Interviewer: How does a small protein grip a helical surface where charged side chains sit among oily ones? That is the problem posed by this site on the terminase small subunit from Likavirus.

The target sequence is: MSELNETTPKTTTRKRTPRKAPAPKPEPTGYQSELLALIDQVNEQAIRDIHDQNRRHYAIRAESWAKVGPSLSGSIMTNASLVLAQHDPAEMRKHLLNLAAVALAKVEEIDGASK

The starting minibinder, 71 residues long, is: SEQEQLREGIRQIKEVLERVKNMPPSTREYLEEMLEAAKKQRASGEPWDKEFRYKFESVMEVVQYYREQLQ

Co-folded model of the target and the binder:
Amino acid sequence: MSELNETTPKTTTRKRTPRKAPAPKPEPTGYQSELLALIDQVNEQAIRDIHDQNRRHYAIRAESWAKVGPSLSGSIMTNASLVLAQHDPAEMRKHLLNLAAVALAKVEEIDGASK
Amino acid sequence: SEQEQLREGIRQIKEVLERVKNMPPSTREYLEEMLEAAKKQRASGEPWDKEFRYKFESVMEVVQYYREQLQ
């Protein structure tokens, strides 16, 4: 209730009647504005923490699948997991290209076996 | 539950290590390390932290890959 006074006055009454609209919500003061900004920072940090944990999960997954070696399953799962582990679009693009190359190589193998 | 997942995971890792013949040596060593880590985690009874959870879940995907080869 930070706004104008509704006085009084006249009518007395409780001021307010004004005239109109729903009771106004007070505008945030300096302390309230600071609190709202801190809440936003905390929420942004929590979102970043979730995203970082997801990327860590996929990095661990890629490590595990790399132990399988260069089989179809190993290469697909390793590269897909590395794509999801990346912050950097350039690294993501690299692992996407590796994944595409694995897929195309398998298609060529299938096509050659069928002669 | 975490304890039930560990019991079943340990059983499946042992099965794969015993029955899969074509596993690369580095993969076999990796699964053996996870087997020992899972036994320690089960014996401790402690709640899983996220690093253990991620590793256990990821290793179990690899274990399932090999189990499917056994049919």

Designer: It has to cover the oily groups without stranding charges away from water. Here the binder uses its second and third helices. All structures and shifts in binding are computed, with no measurement to confirm them.

Interviewer: Take asparagine in place of Lys50, on the binder's third helix. The lysine only grazes target Gln53.

Designer: The predicted effect is positive, and this becomes the working design. Asn50 hydrogen-bonds to Gln53, probably because a short amide is easier to hold in position than a flexible lysine.

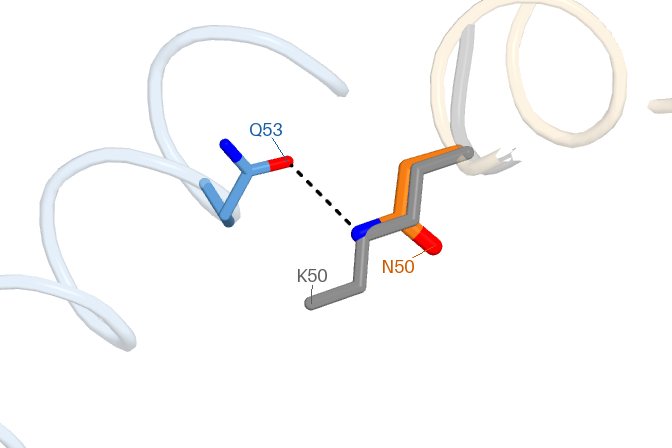
Asparagine (orange) in place of binder Lys50 (gray), with target Gln53 (blue). Only one of the repeated predictions is pictured each time, with dashes for its possible hydrogen bonds; some don't hold up in repeat predictions, and the text doesn't count them.

Interviewer: On the second helix, Tyr30 hydrogen-bonds to target Ser64 and rests against it and Lys67. What about leucine in its place?

Designer: It ranks about the same, so tyrosine stays. The binder adopts a different pose, with Leu30 against target Gln41 and Gln45, so this says little about leucine at the original site.

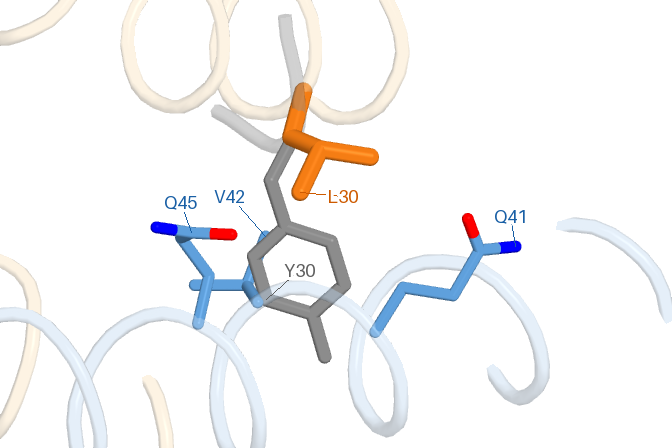
Leucine in place of Tyr30 near target Gln41, Val42 and Gln45, with the old binder laid onto the new pose.

Interviewer: Next come tyrosine in place of Ser26, lysine in place of Thr27 and methionine in place of Tyr65. Ser26 brushes target Lys67, while Thr27 touches it and hydrogen-bonds to its backbone. Tyr65 covers target Trp65, Val68 and Ser73 and hydrogen-bonds to Ser71.

Designer: The calculation strongly disfavors the set, and no reliable pose emerges. A new lysine might repel target Lys67, but the changes cannot be separated.

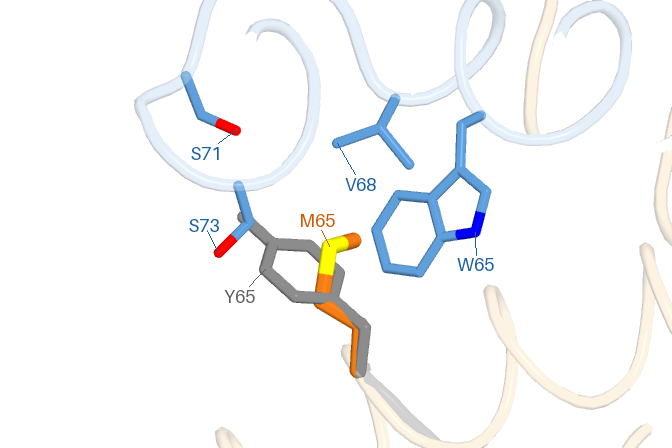
Methionine in place of Tyr65, laid onto the earlier pose, with target Trp65, Val68, Ser71 and Ser73.

Interviewer: And glutamate in place of Val62, which nestles against target Ser64, Trp65 and Val68 from the third helix?

Designer: Predicted affinity decreases sharply, with no dependable placement of the binder. Burying a charge against that largely nonpolar patch is probably costly.

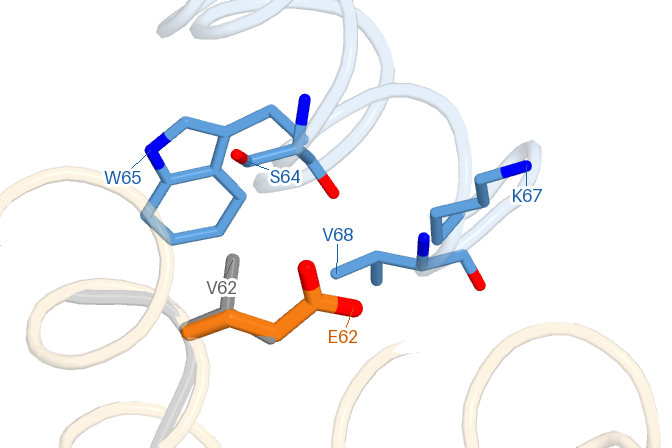
Glutamate in place of Val62, laid onto the earlier pose, with target Ser64, Trp65, Lys67 and Val68.

Interviewer: What of alanine in place of Thr27, the residue bonded to the backbone of target Lys67?

Designer: Computed binding goes up, and alanine is kept. Ala27 makes a backbone-to-backbone hydrogen bond with Lys67, whose backbone also bonds to binder Ser26. Binder Lys55 reaches target Ile60, and binder Ser58 trades contact with target Arg61 for a backbone hydrogen bond to Ser64. The smaller side chain may let the helices settle differently.

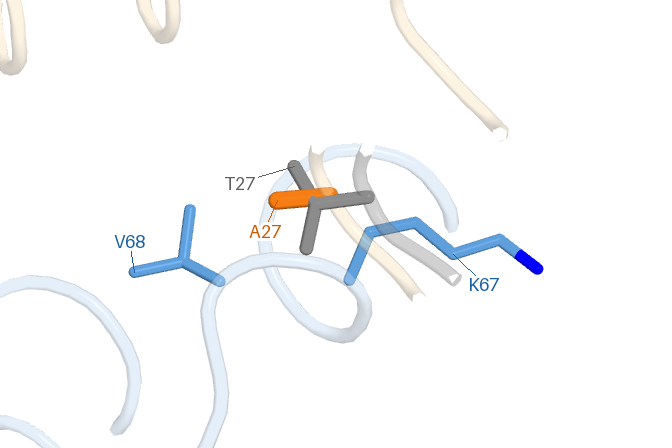
Alanine in place of Thr27, with target Lys67 and Val68.

Interviewer: Now histidine in place of both Glu57 and Glu61, with phenylalanine in place of Tyr65. Glu57 skims target His57. Glu61 lies against target Arg61 and Trp65, making a salt bridge and a hydrogen bond respectively. Tyr65 still bonds to target Ser71.

Designer: The variant ranks far lower and has no trustworthy pose. Removing the carboxylate at 61 and the hydroxyl at 65 could both contribute.

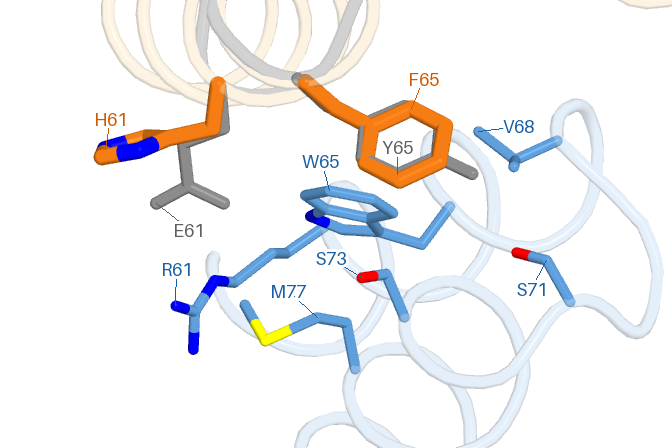
Histidine in place of Glu61 and phenylalanine in place of Tyr65, laid onto the earlier pose, with target Arg61, Trp65, Val68 and Ser71.

Interviewer: Consider glutamine in place of Ser26, leucine in place of Tyr30 and alanine in place of Ser58. Ser26 hydrogen-bonds to target Lys67, the other two to target Ser64.

Designer: Predicted affinity increases, and all three join the working design. Gln26 lies against target Lys67, Leu30 against target Ser64 and Lys67, and Ala58 against target Arg61. Binder Ala27 loses its backbone bond, and binder Val62 leaves Ser64. Nonpolar contact may outweigh the lost hydrogen bonds, though no single change can take the credit.

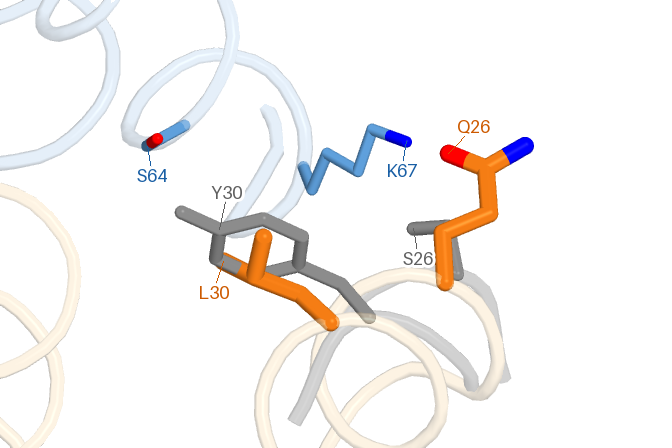
Leucine in place of Tyr30 and glutamine in place of Ser26, with target Ser64 and Lys67.

Interviewer: What about lysine in place of that Leu30, beside target Ser64 and Lys67?

Designer: The predicted effect is negative. Lys30 keeps Ser64 and forms a salt bridge with target Glu63, but leaves Lys67, although binder Gln26 and Ala27 gain contacts there. An exposed ion pair may not repay the loss of leucine's fit.

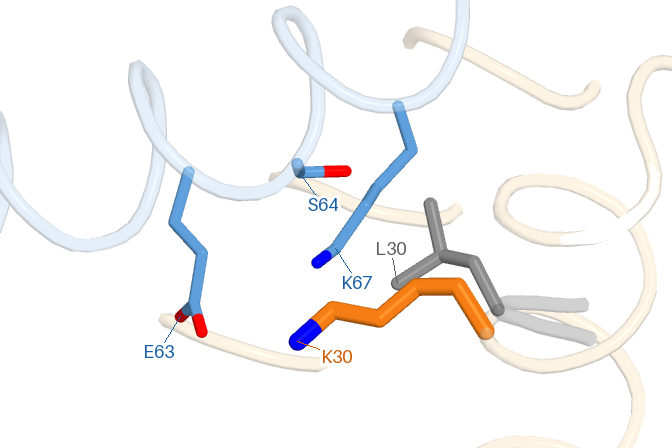
Lysine in place of Leu30, with target Glu63, Ser64 and Lys67.

Interviewer: Suppose we have leucine in place of Tyr54, asparagine in place of Glu57 and methionine in place of Tyr65. Tyr54 hydrogen-bonds to target Gln53 and leans on His57 and Ile60. Glu57 grazes target His57, and Tyr65 spans the patch around target Val68.

Designer: Computed binding goes down. Leu54 loses the Gln53 bond, Asn57 has no lasting partner, and Met65 misses target Ser71 and Ser73. Binder Lys55 gains a bond to target Ser64, while Ala58 leaves target Arg61. Either tyrosine's loss could be responsible.

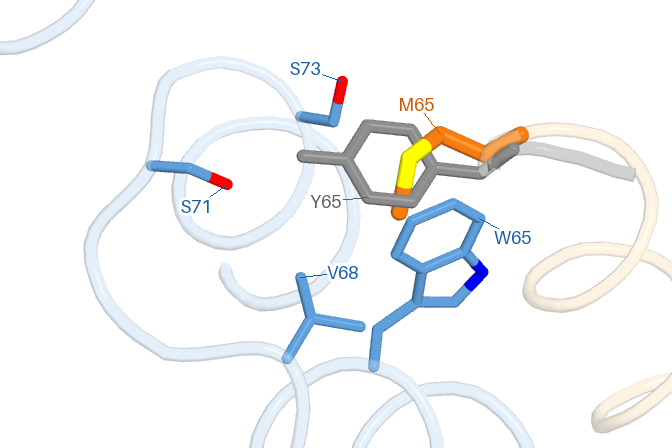
Methionine in place of Tyr65, with target Trp65, Val68, Ser71 and Ser73.

Interviewer: And phenylalanine in place of Tyr66, which hardly reaches target Val68?

Designer: The predicted effect is neutral, so tyrosine remains. Phenylalanine is just as peripheral, suggesting the hydroxyl does little for binding.

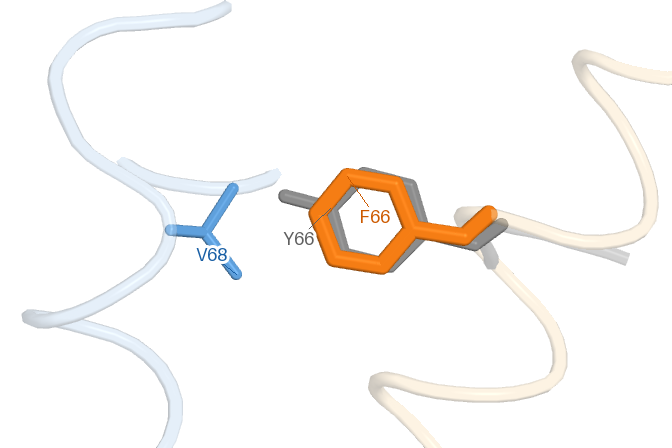
Phenylalanine in place of Tyr66, with target Val68.

Interviewer: How does lysine fare in place of Tyr54, the ring that meets target Gln53, His57 and Ile60?

Designer: It ranks lower. Lys54 keeps those partners and adds target Arg56, while binder Ala58 and Val62 also gain contacts, so the contacts alone don't explain it. Perhaps a flexible cation near arginine is a poor substitute for a rigid ring.

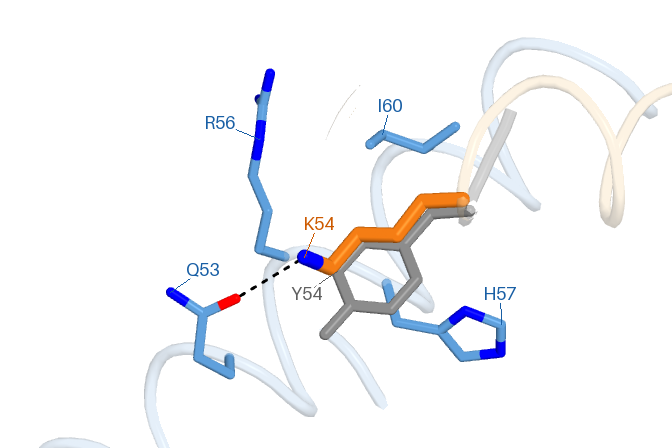
Lysine in place of Tyr54, with target Gln53, Arg56, His57 and Ile60.

Interviewer: What about glycine in place of Ala27, now only brushing target Lys67?

Designer: Computed binding is essentially level, and alanine stays. Gly27 bonds backbone to backbone with Lys67, which needs no side chain.

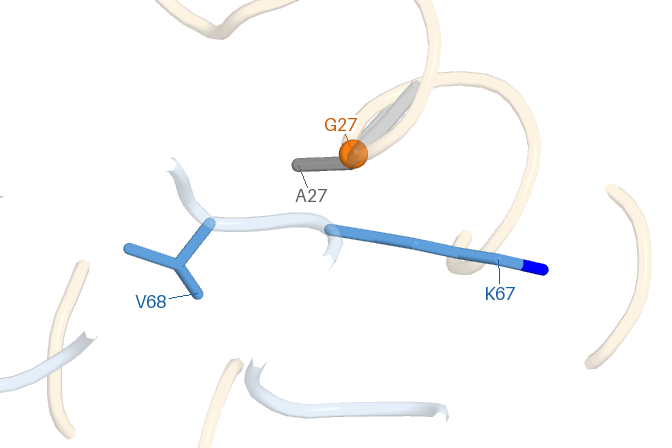
Glycine in place of Ala27, with target Lys67 and Val68.

Interviewer: Take leucine in place of Glu61, the salt-bridge partner of target Arg61 and hydrogen-bond partner of Trp65.

Designer: It is disfavored by the calculation. Leu61 touches both, and binder Tyr54, Ala58 and Val62 gain contacts, but that apparently cannot replace the carboxylate's polar bonds.

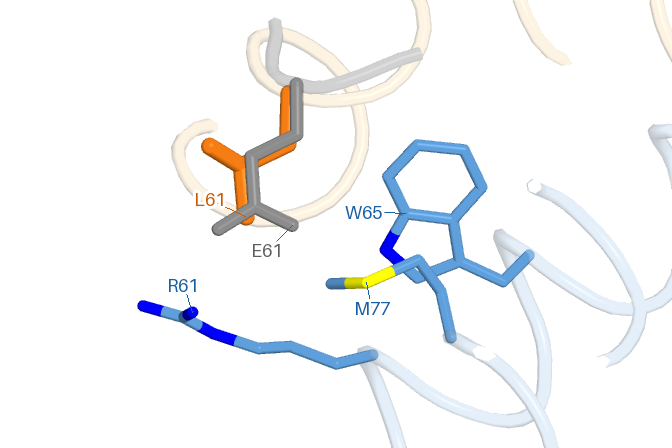
Leucine in place of Glu61, with target Arg61, Trp65 and Met77.

Interviewer: Another trial has glutamine in place of both Lys55 and Tyr65, and phenylalanine in place of Val62. Lys55 rests on target Ile60, and the other two share target Trp65 and Val68.

Designer: Predicted affinity decreases steeply, leaving no convincing pose. Phenylalanine may be too bulky for valine's space, though any of the changes could contribute.

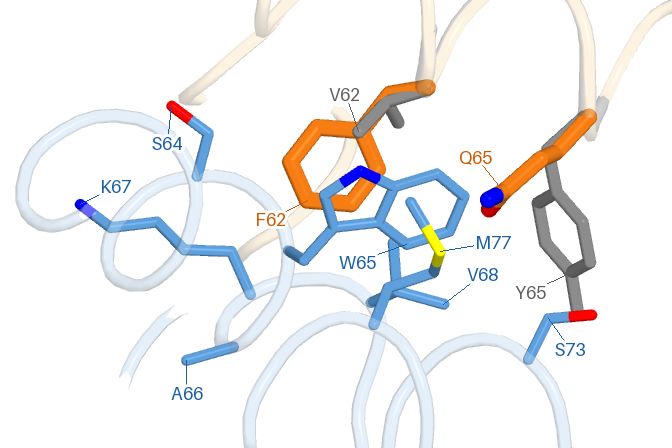
Glutamine in place of Tyr65 and phenylalanine in place of Val62, laid onto the earlier pose, with target Ser64, Trp65, Val68 and Ser73.

Interviewer: And serine in place of Asn50, which hydrogen-bonds to target Gln53?

Designer: The ranking hardly moves, and asparagine is retained. Ser50 scarcely reaches Gln53, so that bond seems dispensable. The earlier gain here may owe something to removing lysine.

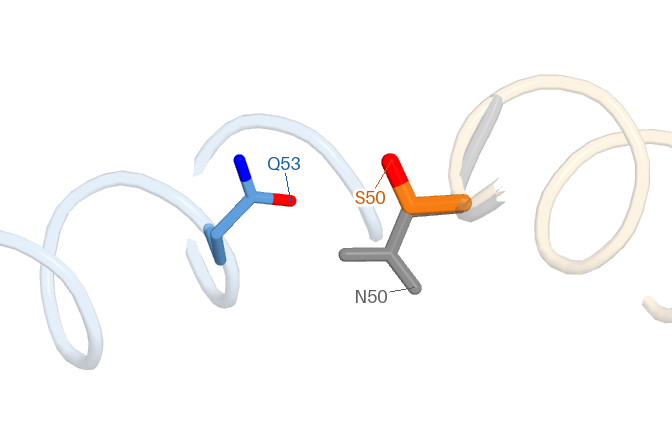
Serine in place of Asn50, with target Gln53.

Interviewer: What does methionine in place of Tyr65 do alone? The tyrosine meets target Trp65, Val68, Ser71 and Ser73.

Designer: Predicted affinity is about unchanged, and the working design keeps tyrosine. Met65 holds only Trp65 and Val68, so covering those appears sufficient. That points toward the accompanying changes in the earlier sets containing this methionine.

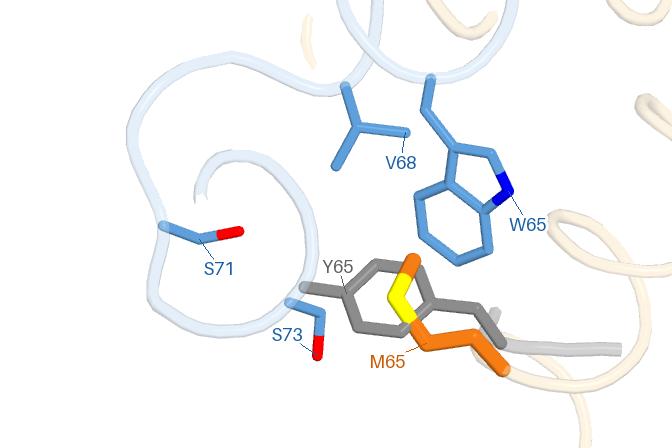
Methionine in place of Tyr65, with target Trp65, Val68, Ser71 and Ser73.

Interviewer: How about isoleucine in place of Lys55, which lies against target Ile60?

Designer: The predicted effect is strongly negative, and the binder cannot be placed with confidence. That contact alone doesn't explain so large a drop. A branched side chain may fit poorly, or the charge may matter.

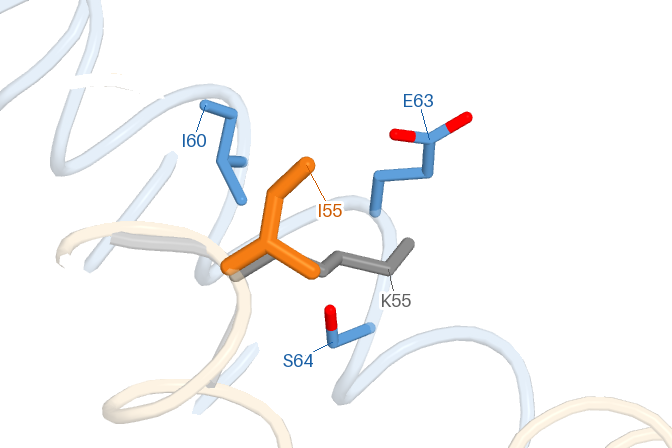
Isoleucine in place of Lys55, laid onto the earlier pose, with target Ile60, Glu63 and Ser64.

Interviewer: Now tyrosine in place of Leu30, proline in place of Glu51 and asparagine in place of Tyr54. Leu30 touches target Ser64 and Lys67, Glu51 forms a salt bridge with target Arg56, and Tyr54 meets target Gln53, His57 and Ile60.

Designer: Computed binding goes down a long way. Pro51 loses the salt bridge, Asn54 keeps only His57, and binder Lys55 and Ala58 leave target Ile60 and Arg61. Tyr30 bonds to Ser64 again, with other gains nearby. Proline may also distort the third helix, but its share is not isolated.

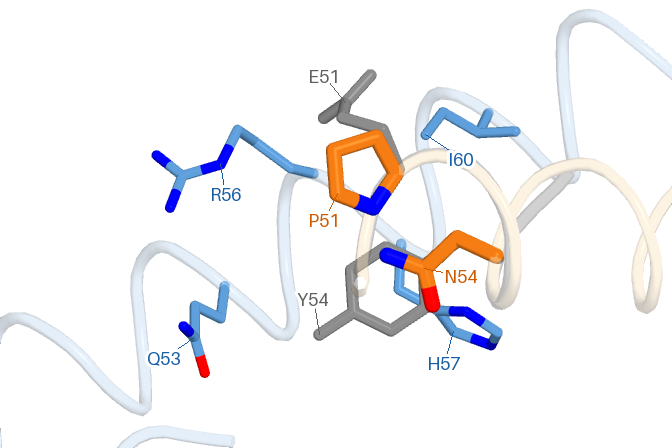
Asparagine in place of Tyr54 and proline in place of Glu51, with target Gln53, Arg56, His57 and Ile60.

Interviewer: And threonine in place of Tyr54, facing the same target Gln53, His57 and Ile60?

Designer: This ranks lower than the working design. Thr54 touches His57 and Ile60 but loses the Gln53 bond. Binder Lys55 leaves Ile60, while binder Ala58 and Val62 gain contacts. Threonine probably lacks the ring's reach and breadth.

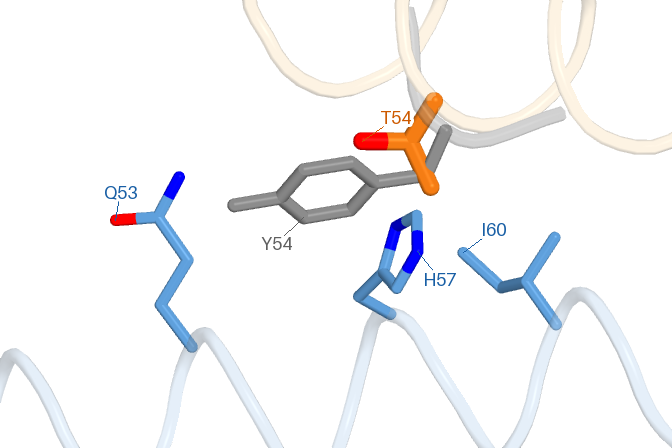
Threonine in place of Tyr54, with target Gln53, His57 and Ile60.

Interviewer: Which design ranks highest overall?

Designer: The one carrying Gln26, Ala27, Leu30, Asn50 and Ala58. Its predicted binding is far better than the starting design's, and its interface is modelled with confidence.

Its sequence is: SEQEQLREGIRQIKEVLERVKNMPPQARELLEEMLEAAKKQRASGEPWDNEFRYKFEAVMEVVQYYREQLQ

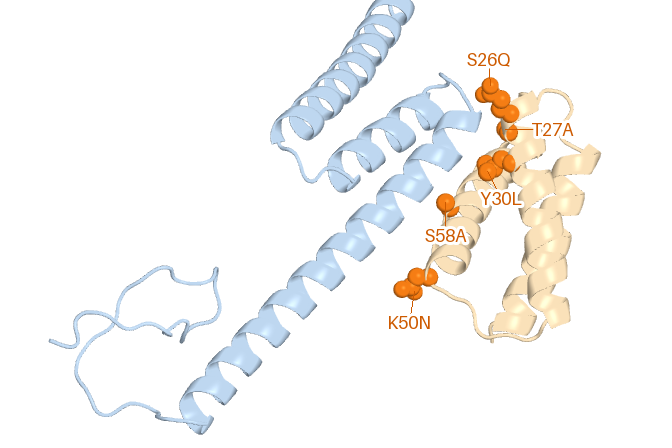
The final complex, target pale blue and binder pale orange, with side chains that differ from the start as orange spheres.

Interviewer: So what does this target want from a binder?

Designer: The predictions favor a third helix that combines charge pairing with nonpolar cover. Binder Glu51 and Glu61 pair with target Arg56 and Arg61, though only Glu61 is changed alone. Binder Tyr54 spans target Gln53, His57 and Ile60, with binder Lys55 alongside. Target Trp65 and Val68 suit a compact valine at binder position 62 and tyrosine or methionine at 65. On the second helix, they favor a small residue at 27 and leucine at 30, the latter together with Gln26 and the third helix's Ala58.

They disfavor glutamate at binder position 62, leucine at 61, isoleucine at 55, lysine or threonine at 54, and lysine at 30, even though several of these add contacts.